A nanobody against a cupin from Alkalicoccobacillus

The binder covers a patch of strands and connecting loops on this Alkalicoccobacillus cupin, where an aromatic ring lies among small, polar and charged side chains. The effects described here, like the structures, come from modelling and have not been tested in the laboratory.

Target: MEVFRFGPETGKPIRQFESQALMSKICHTTSETRMSCVHLDTDGLIGFHEAKVPQLMLVVSGNATVSTADKTDEVGVGDAVFWKEGEHHQTTSTIGMTALIIESETLNPNLLRK

Starting nanobody: QVKLEESGGGLVQAGGSLRLSCAASGRTFSIKEMGWFRQTPGKERELVAAIIWSNGDTHYADSVKGRFTISRDNAKSTVYLQMNSLKPEDTAVYYCAAVVKGVAELYWGPGTQVTVSS

Here is the predicted structure of the unmutated complex.
């Protein structure tokens, strides 16, 4: 399990179209890709389960605690959590969280590194 | 604080059965999920089975599906692992883990040894 940033501090200026915006690159995939939105309520739980393919969780609202057998991390808005294929993981939230989930066999976190 | 204690480990022949128990105790607490993990020397700890406390939904590692059954007793704050058709590959230290409401970290038991002889 790895945690990355995708907030404005990682963004680069959009120089086209007279833009006043930043863009943070997240991922690029070359295979079937599924995207979902997770709505985790106050005191919510996503129980332990296996990432069947590489999986990325992008926190867009609230915060959560993510765990594997060996690690626990606290995550909030602008954090991206990456799980490799085969990792079992669990998510809890005290205040609730909304996140986008990306799943693909070709998903990797390389665009989120530095 | 919550304390976890495993029991029921031991030595068993291949094809045999064991039943593990893990009791949670301590001051007022609310369990959200409990599970069993196992570890062999030189390897990472792996999930075996987990059960969601509120609804009893279960999850199993592929390697144990159809052989192991996780169950719970809400009144005793206790989780069980019925291990049938045991294989030498099931030899490991088995750890109980608990997810407790309002606590970020997982609680872990000290572990119990399971040894399956051929």
């Amino acid at each position: 399990m790895e945690v990355f940033r995708f907030g404005p501090e990682t963004g680069k200026p959009i120089r086209q179209f007279e833009s006043q915006a930043l863009m943070s690159k997240i991922c690029h995939t070359t295979s079937e890709t599924r995207m979902s939105c997770v709505h985790l309520d106050t005191d919510g739980l996503i129980g332990f389960h296996e990432a069947k393919v590489p999986q990325l969780m992008l926190v867009v609202s609230g915060n959560a605690t993510v765990s594997t057998a060996d690690k626990t991390d606290e995550v909030g808005v602008g954090d991206a959590v990456f799980w490799k294929e085969g990792e079992h993981h669990q998510t809890t939230s005290t205040i609730g969280m909304t996140a986008l989930i990306i799943e693909s066999e070709t998903l990797n976190p390389n665009l989120l590194r530095k | 604080q919550v304390k976890l204690e495993e029991s029921g480990g031991g030595l068993v022949q291949a094809g045999g059965s064991l039943r593990l128990s893990c009791a949670a105790s301590g001051r007022t607490f609310s369990i959200k999920e409990m599970g069993w993990f196992r570890q062999t020397p030189g390897k990472e700890r792996e999930l075996v089975a987990a059960i969601i406390w509120s609804n009893g939904d279960t999850h199993y590692a592929d390697s144990v599906k159809g052989r192991f059954t996780i169950s719970r007793d809400n009144a005793k704050s206790t989780v069980y692992l019925q291990m049938n058709s045991l294989k030498p590959e099931d030899t490991a230290v088995y750890y109980c883990a608990a997810v407790v409401k309002g606590v970020a970290e997982l609680y872990w038991g000290p572990g119990t040894q399971v040894t399956v002889s051929s």

Residues are numbered sequentially along each chain, not by an antibody scheme. At the start, binder Glu33, Phe37, Leu47, His59 and Leu106 gather around the target's loop residue Phe48. Binder Lys101 and Asp62 form salt bridges with target Asp43 and Lys52, respectively. All mutations are in the binder, and each variant is built on and compared with the template, the best design so far.

What does A104R do in CDR3?

Prediction: Computed binding stays about level, and the template is kept. Ala104 only grazes the target, whereas arginine reaches target Glu74 and forms a salt bridge. The cost of stripping water from both charges may offset the gain.

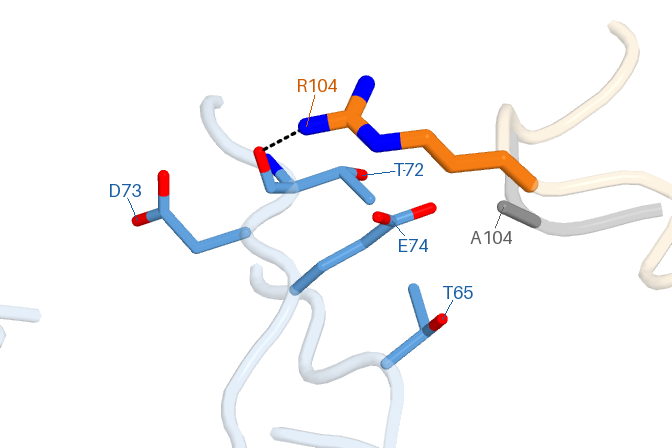
A104R near target Thr65, Thr72 and Glu74, with the old side chain gray, the new one orange and target residues blue. Only one of the repeated predictions is pictured each time, with dashes for its possible hydrogen bonds; the text follows the consensus of the predictions, so the two can differ.

How does K32L/L106G, in CDR1 and CDR3, fare?

Prediction: It comes out far behind, with no reliable placement on the target. Lys32 hydrogen-bonds to the backbone of target Asp43 and rests on target Leu45, while Leu106 lies against target Phe48 and Ser67. Leucine cannot make lysine's bond and glycine has no side chain to pack, so either could be responsible.

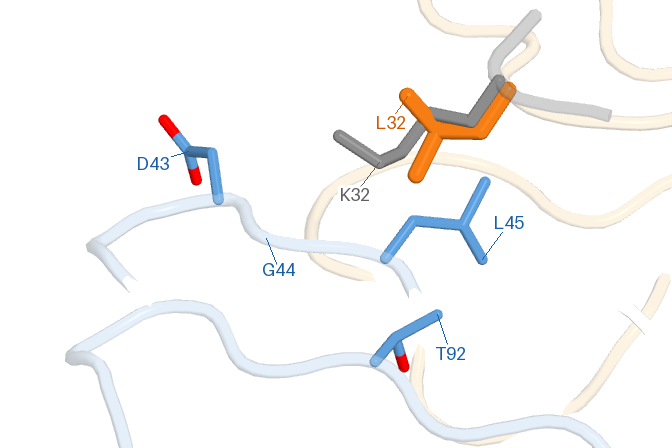
K32L beside target Asp43, Gly44 and Leu45.

What about L106E alone?

Prediction: The modelled interface deteriorates sharply, and the binder's position becomes uncertain. Glutamate replaces a hydrophobic contact on target Phe48 with a charge, which probably sits poorly against the ring.

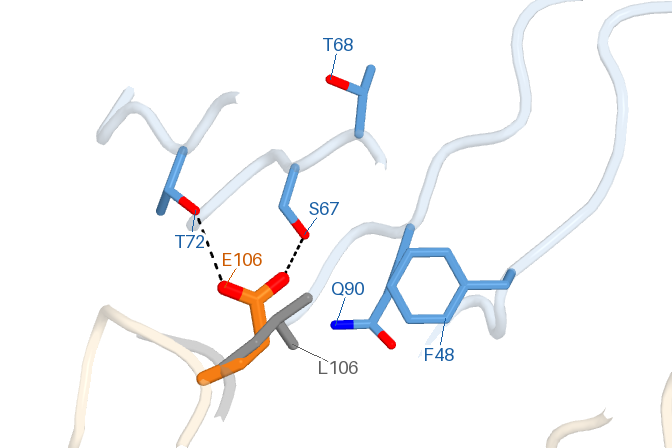
L106E with target Phe48, Ser67 and Gln90.

What follows from V99T/L106D, both in CDR3?

Prediction: Computed binding goes down steeply, with no dependable docking. Val99 only brushes target Phe48, Gln90 and Thr92. Aspartate at 106 repeats the exchange of leucine for an acid, making it the likelier culprit, though this pair cannot separate the two.

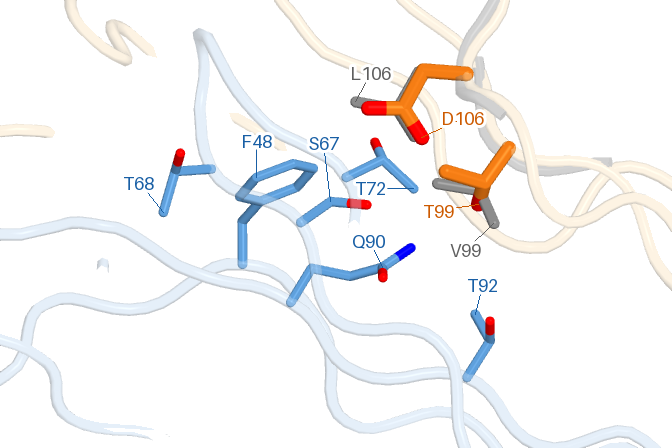
V99T/L106D laid onto the template's pose, near target Phe48, Ser67, Gln90 and Thr92.

How does E33D in CDR1 compare?

Prediction: It is far inferior by the score, and the model cannot place it reliably. Glu33 lies against target Gly47 and Phe48 and hydrogen-bonds to the latter's backbone. Aspartate keeps the charge but is one carbon shorter, perhaps too short to reach.

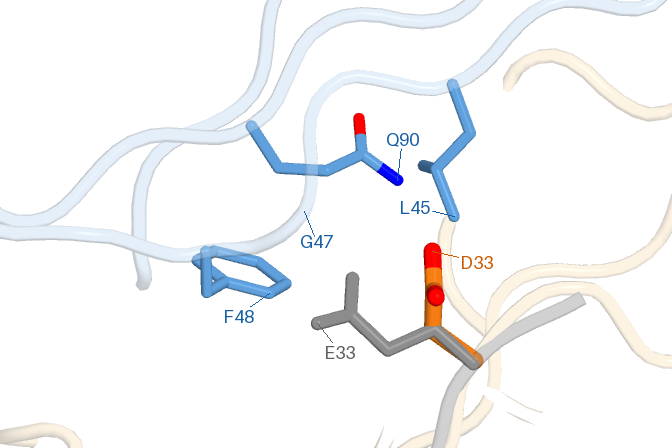
E33D laid onto the template's pose, near target Gly47 and Phe48.

What happens with K32L/L106R?

Prediction: The variant falls far behind and finds no settled position. Leucine at 32 again cannot bond to the backbone of target Asp43, and a long, charged arginine replaces the leucine on target Phe48. Their shares of the loss are unknown.

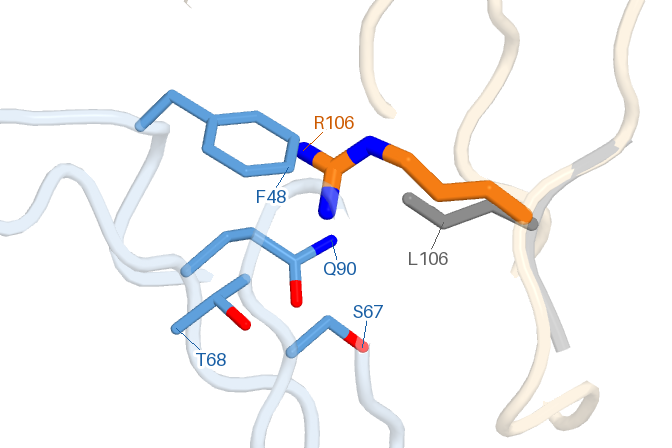
L106R laid onto the template's pose, near target Phe48, Ser67 and Gln90.

What does E33Q do?

Prediction: The modelled interface improves, and this becomes the template. Glutamine keeps the packing and backbone hydrogen bond at target Phe48. Elsewhere, binder Ala50 now meets that residue, while binder Asp62 loses its salt bridge to target Lys52. A neutral amide with glutamate's reach is probably easier to bury, and it can donate hydrogen bonds as well as accept them.

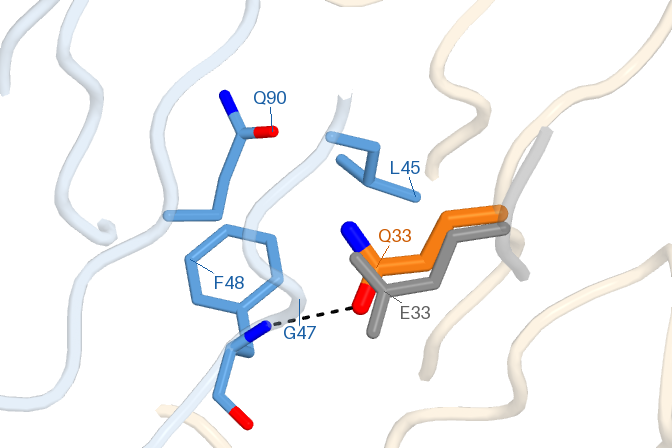
E33Q beside target Gly47, Phe48 and Gln90.

Where does Q33E/E105D, in CDR1 and CDR3, land?

Prediction: It comes out behind. Glutamate at 33 still bonds to the backbone of target Phe48 but packs against target Gly47 instead. At 105, the shorter aspartate barely reaches target Thr72, on which glutamate rests. Undoing E33Q could explain the decline by itself.

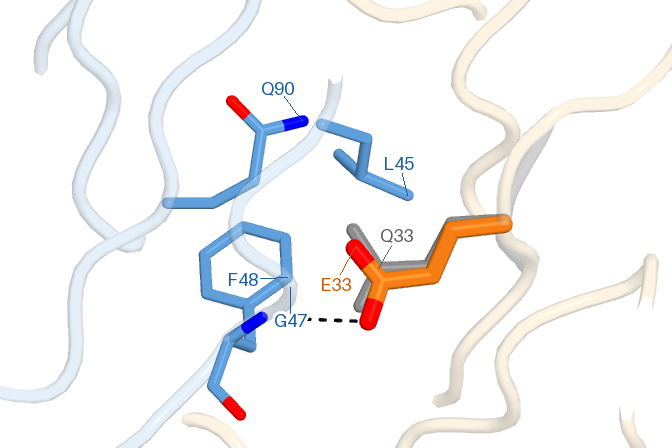
Q33E beside target Gly47, Phe48 and Gln90.

And Q33M/I52L, in CDR1 and CDR2?

Prediction: Computed binding drops heavily, leaving no trustworthy pose. Methionine cannot reproduce the hydrogen bond from Gln33 to the backbone of target Phe48. Ile52 only skims target Leu45 and Gly47, so suspicion falls mainly on position 33.

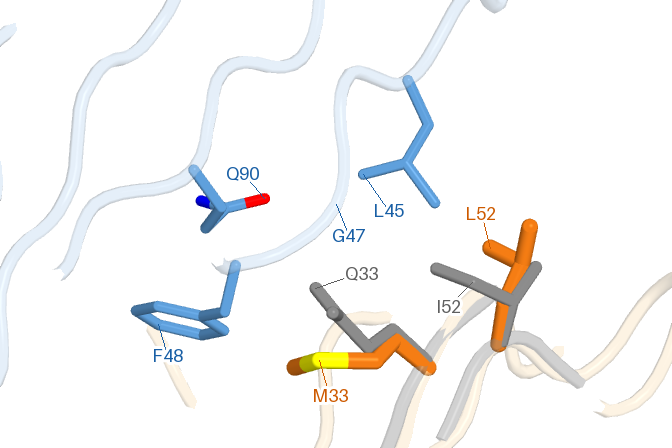
Q33M/I52L laid onto the template's pose, near target Leu45, Gly47 and Phe48.

What is the effect of K32I/A50L, also in CDR1 and CDR2?

Prediction: By the score it is much inferior, and its placement is unreliable. Branched isoleucine replaces the flexible lysine at target Asp43 and Leu45. Ala50 already touches target Phe48, so leucine there may crowd the ring. Neither mutation is isolated.

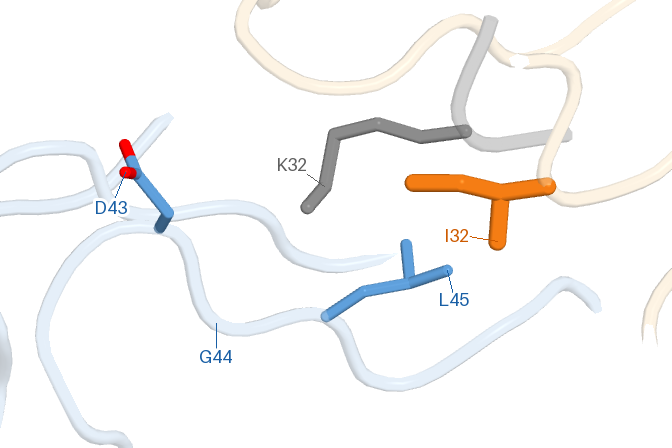
K32I beside target Asp43, Gly44 and Leu45.

How does V99T fare alone?

Prediction: It comes out ahead and is carried forward. Valine scarcely touches target Gln90, but threonine, nearly the same shape with a hydroxyl, packs against it and forms a hydrogen bond. Binder Gln33 now bonds to target Gln90 too, suggesting a small polar network. The earlier V99T/L106D loss therefore probably came from the aspartate.

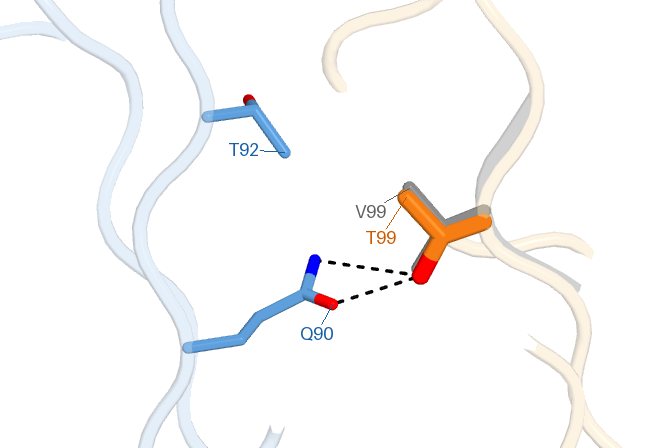
V99T beside target Gln90 and Thr92.

What does A50P/T99D bring?

Prediction: The modelled interface deteriorates badly, with no convincing docking. Aspartate puts a charge where Thr99 bonds to target Gln90. Ala50 only grazes target Phe48 in this template, but proline could distort the binder's backbone, so both are plausible causes.

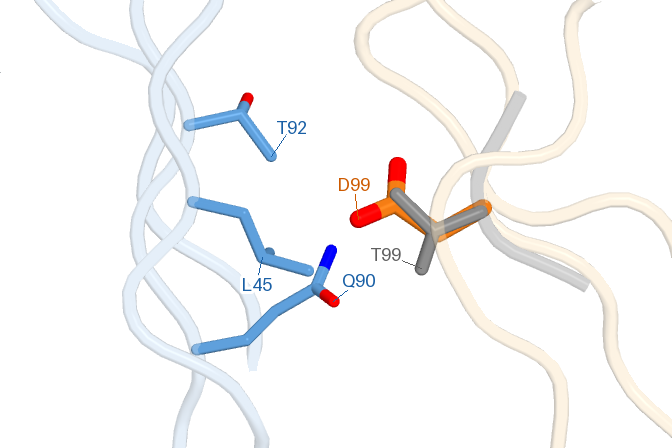
T99D laid onto the template's pose, near target Leu45, Gln90 and Thr92.

How does H59R in CDR2 compare?

Prediction: Computed binding goes down. His59 nestles against target Phe48, His49 and His88 and hydrogen-bonds to the last, while arginine keeps only the His49 contact. Elsewhere, binder Trp108 gains packing on target Ala69 and binder Lys101 loses packing on target Asp43. The compact histidine ring seems to fit this aromatic cluster better.

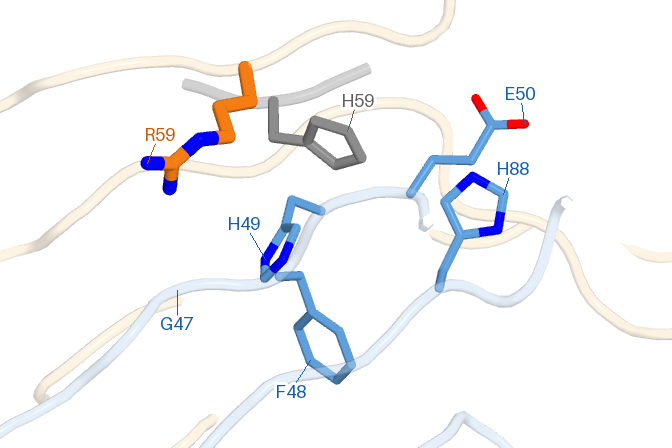
H59R with target Phe48, His49 and His88.

What about Q33Y?

Prediction: This variant ends far behind, without a reliable pose. Gln33 fits against target Gly47 and Phe48, bonding to the Phe48 backbone and to target Gln90. Tyrosine is probably too bulky and rigid to do the same.

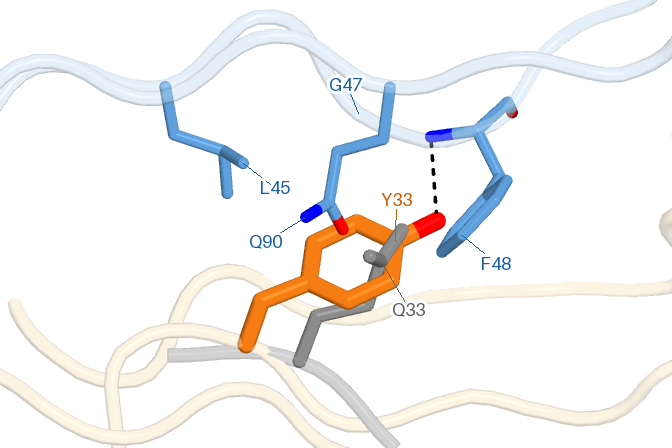
Q33Y beside target Gly47, Phe48 and Gln90.

What comes of I52V/A104L, in CDR2 and CDR3?

Prediction: It is inferior by the score. Valine settles on target Leu45 and leucine on target Glu74, where the old residues made only glancing contact. These added contacts do not explain the decline, although a hydrophobic side chain is a poor partner for a carboxylate.

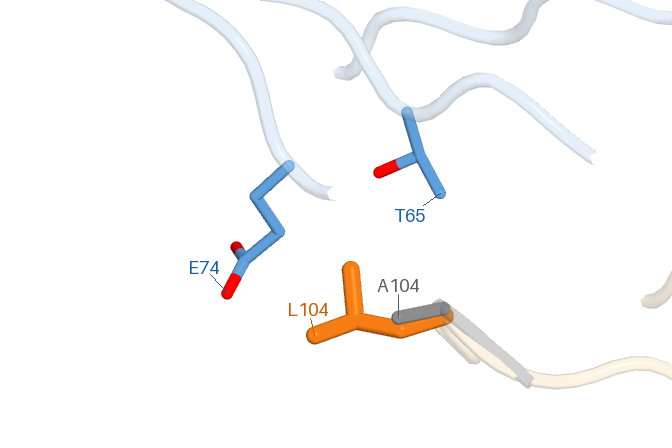
A104L near target Thr65 and Glu74.

How does Q33M/T99L fare?

Prediction: Computed binding falls a long way, and the pose becomes uncertain. Both polar partners of target Gln90 turn hydrophobic, and the side chain at 33 can no longer bond to the backbone of target Phe48. Losing this network is the likely cause.

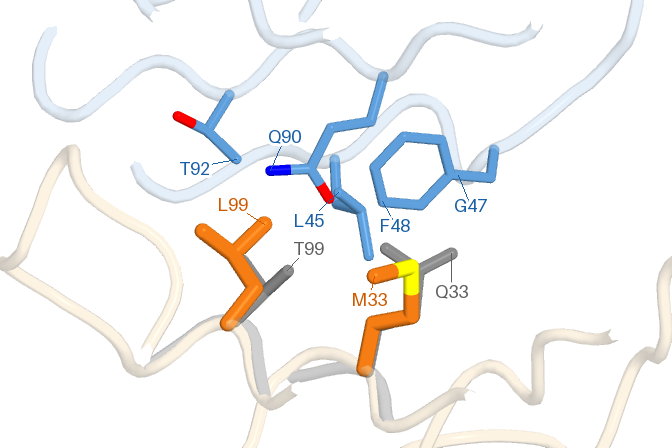
Q33M/T99L laid onto the template's pose, near target Phe48, Gln90 and Thr92.

What does L106K do?

Prediction: The modelled interface deteriorates greatly, with no dependable placement. Lysine replaces the leucine resting on target Phe48. Since glutamate also fares poorly here, the site appears to disfavor charge of either sign.

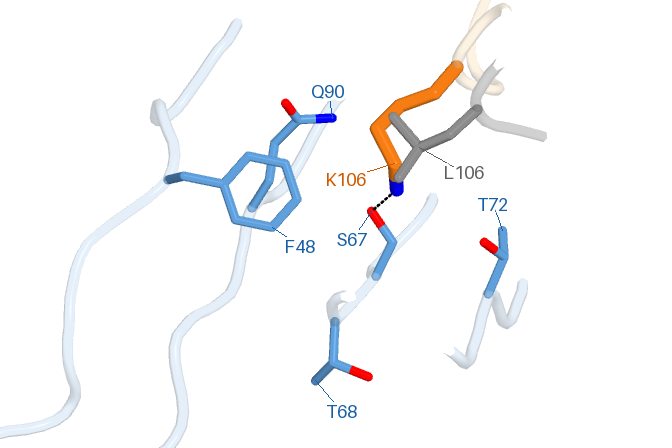
L106K with target Phe48, Ser67 and Gln90.

What is the effect of K32M/G102A, in CDR1 and CDR3?

Prediction: Computed binding goes up, and the pair joins the template. Methionine keeps the packing on target Leu45 but gives up lysine's bond to the backbone of target Asp43, so that bond appears dispensable. Ala102 brushes target Thr94, where glycine has no steady contact, and may stiffen the loop. Neither can be credited separately.

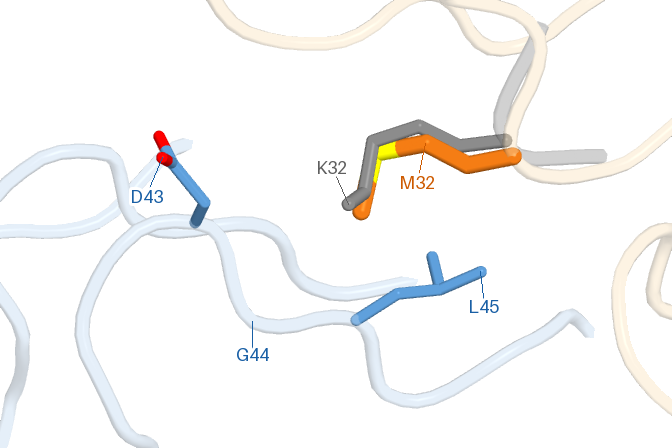
K32M beside target Asp43, Gly44 and Leu45.

Where does E105Q/L106A, both in CDR3, land?

Prediction: It comes out well behind, by a large margin. Glu105 packs against and hydrogen-bonds to target Thr72, which glutamine hardly touches. Alanine at 106 loses leucine's contact with target Phe48. Two neighboring footholds disappear together, and both losses may contribute.

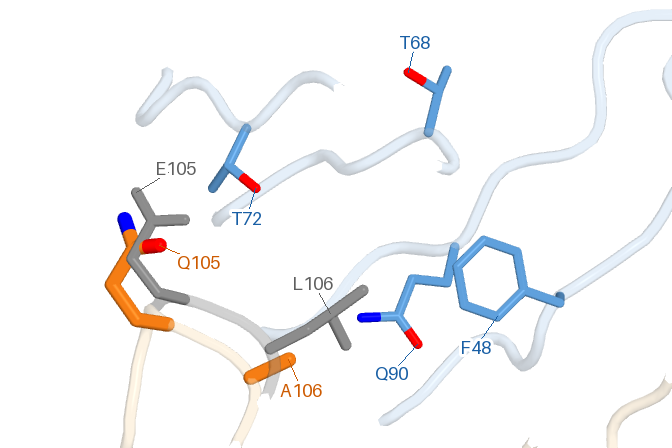
E105Q/L106A with target Phe48, Thr72 and Gln90.

The best design overall carries K32M/E33Q/V99T/G102A. It is far superior to the start by the score, and its predicted interface is moderately confident.

Final nanobody: QVKLEESGGGLVQAGGSLRLSCAASGRTFSIMQMGWFRQTPGKERELVAAIIWSNGDTHYADSVKGRFTISRDNAKSTVYLQMNSLKPEDTAVYYCAATVKAVAELYWGPGTQVTVSS

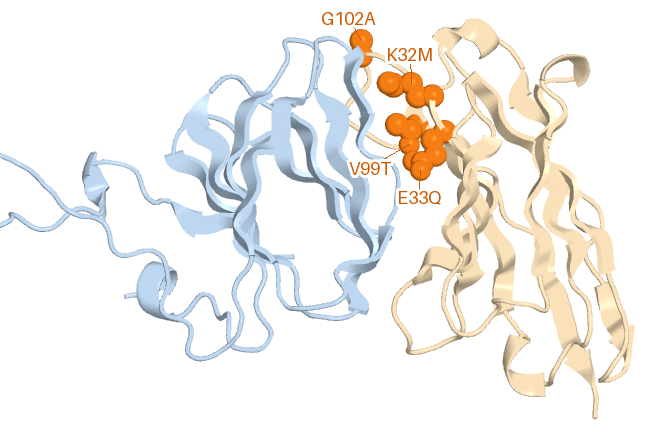
The final complex, with the target pale blue, the binder pale orange and side chains that differ from the start as orange spheres.

What does this target want from a binder?

The predictions favor a close, uncharged fit around target Phe48, supplied by binder Phe37, Leu47, His59 and Leu106. Every variant replacing Leu106 falls far behind, and histidine does better than arginine at 59. Next to this core they favor neutral hydrogen-bonding side chains: Gln33 for the backbone of target Phe48, and both Gln33 and Thr99 for target Gln90.

Around the edge, the best model has binder Met32 on target Leu45, accompanied by Ala102. Binder Glu105 bonds to target Thr72, and binder Lys101 and Asp62 form salt bridges with target Asp43 and Lys52, respectively.

The predictions argue against charge at 106 and against shorter, bulkier or charged replacements for Gln33. On evidence from paired mutations only, they also discourage methionine at 33, tiny side chains at 106, aspartate or leucine at 99, and leucine or proline at 50. Reaching for target Glu74 from position 104 brings no predicted gain, even with a salt bridge.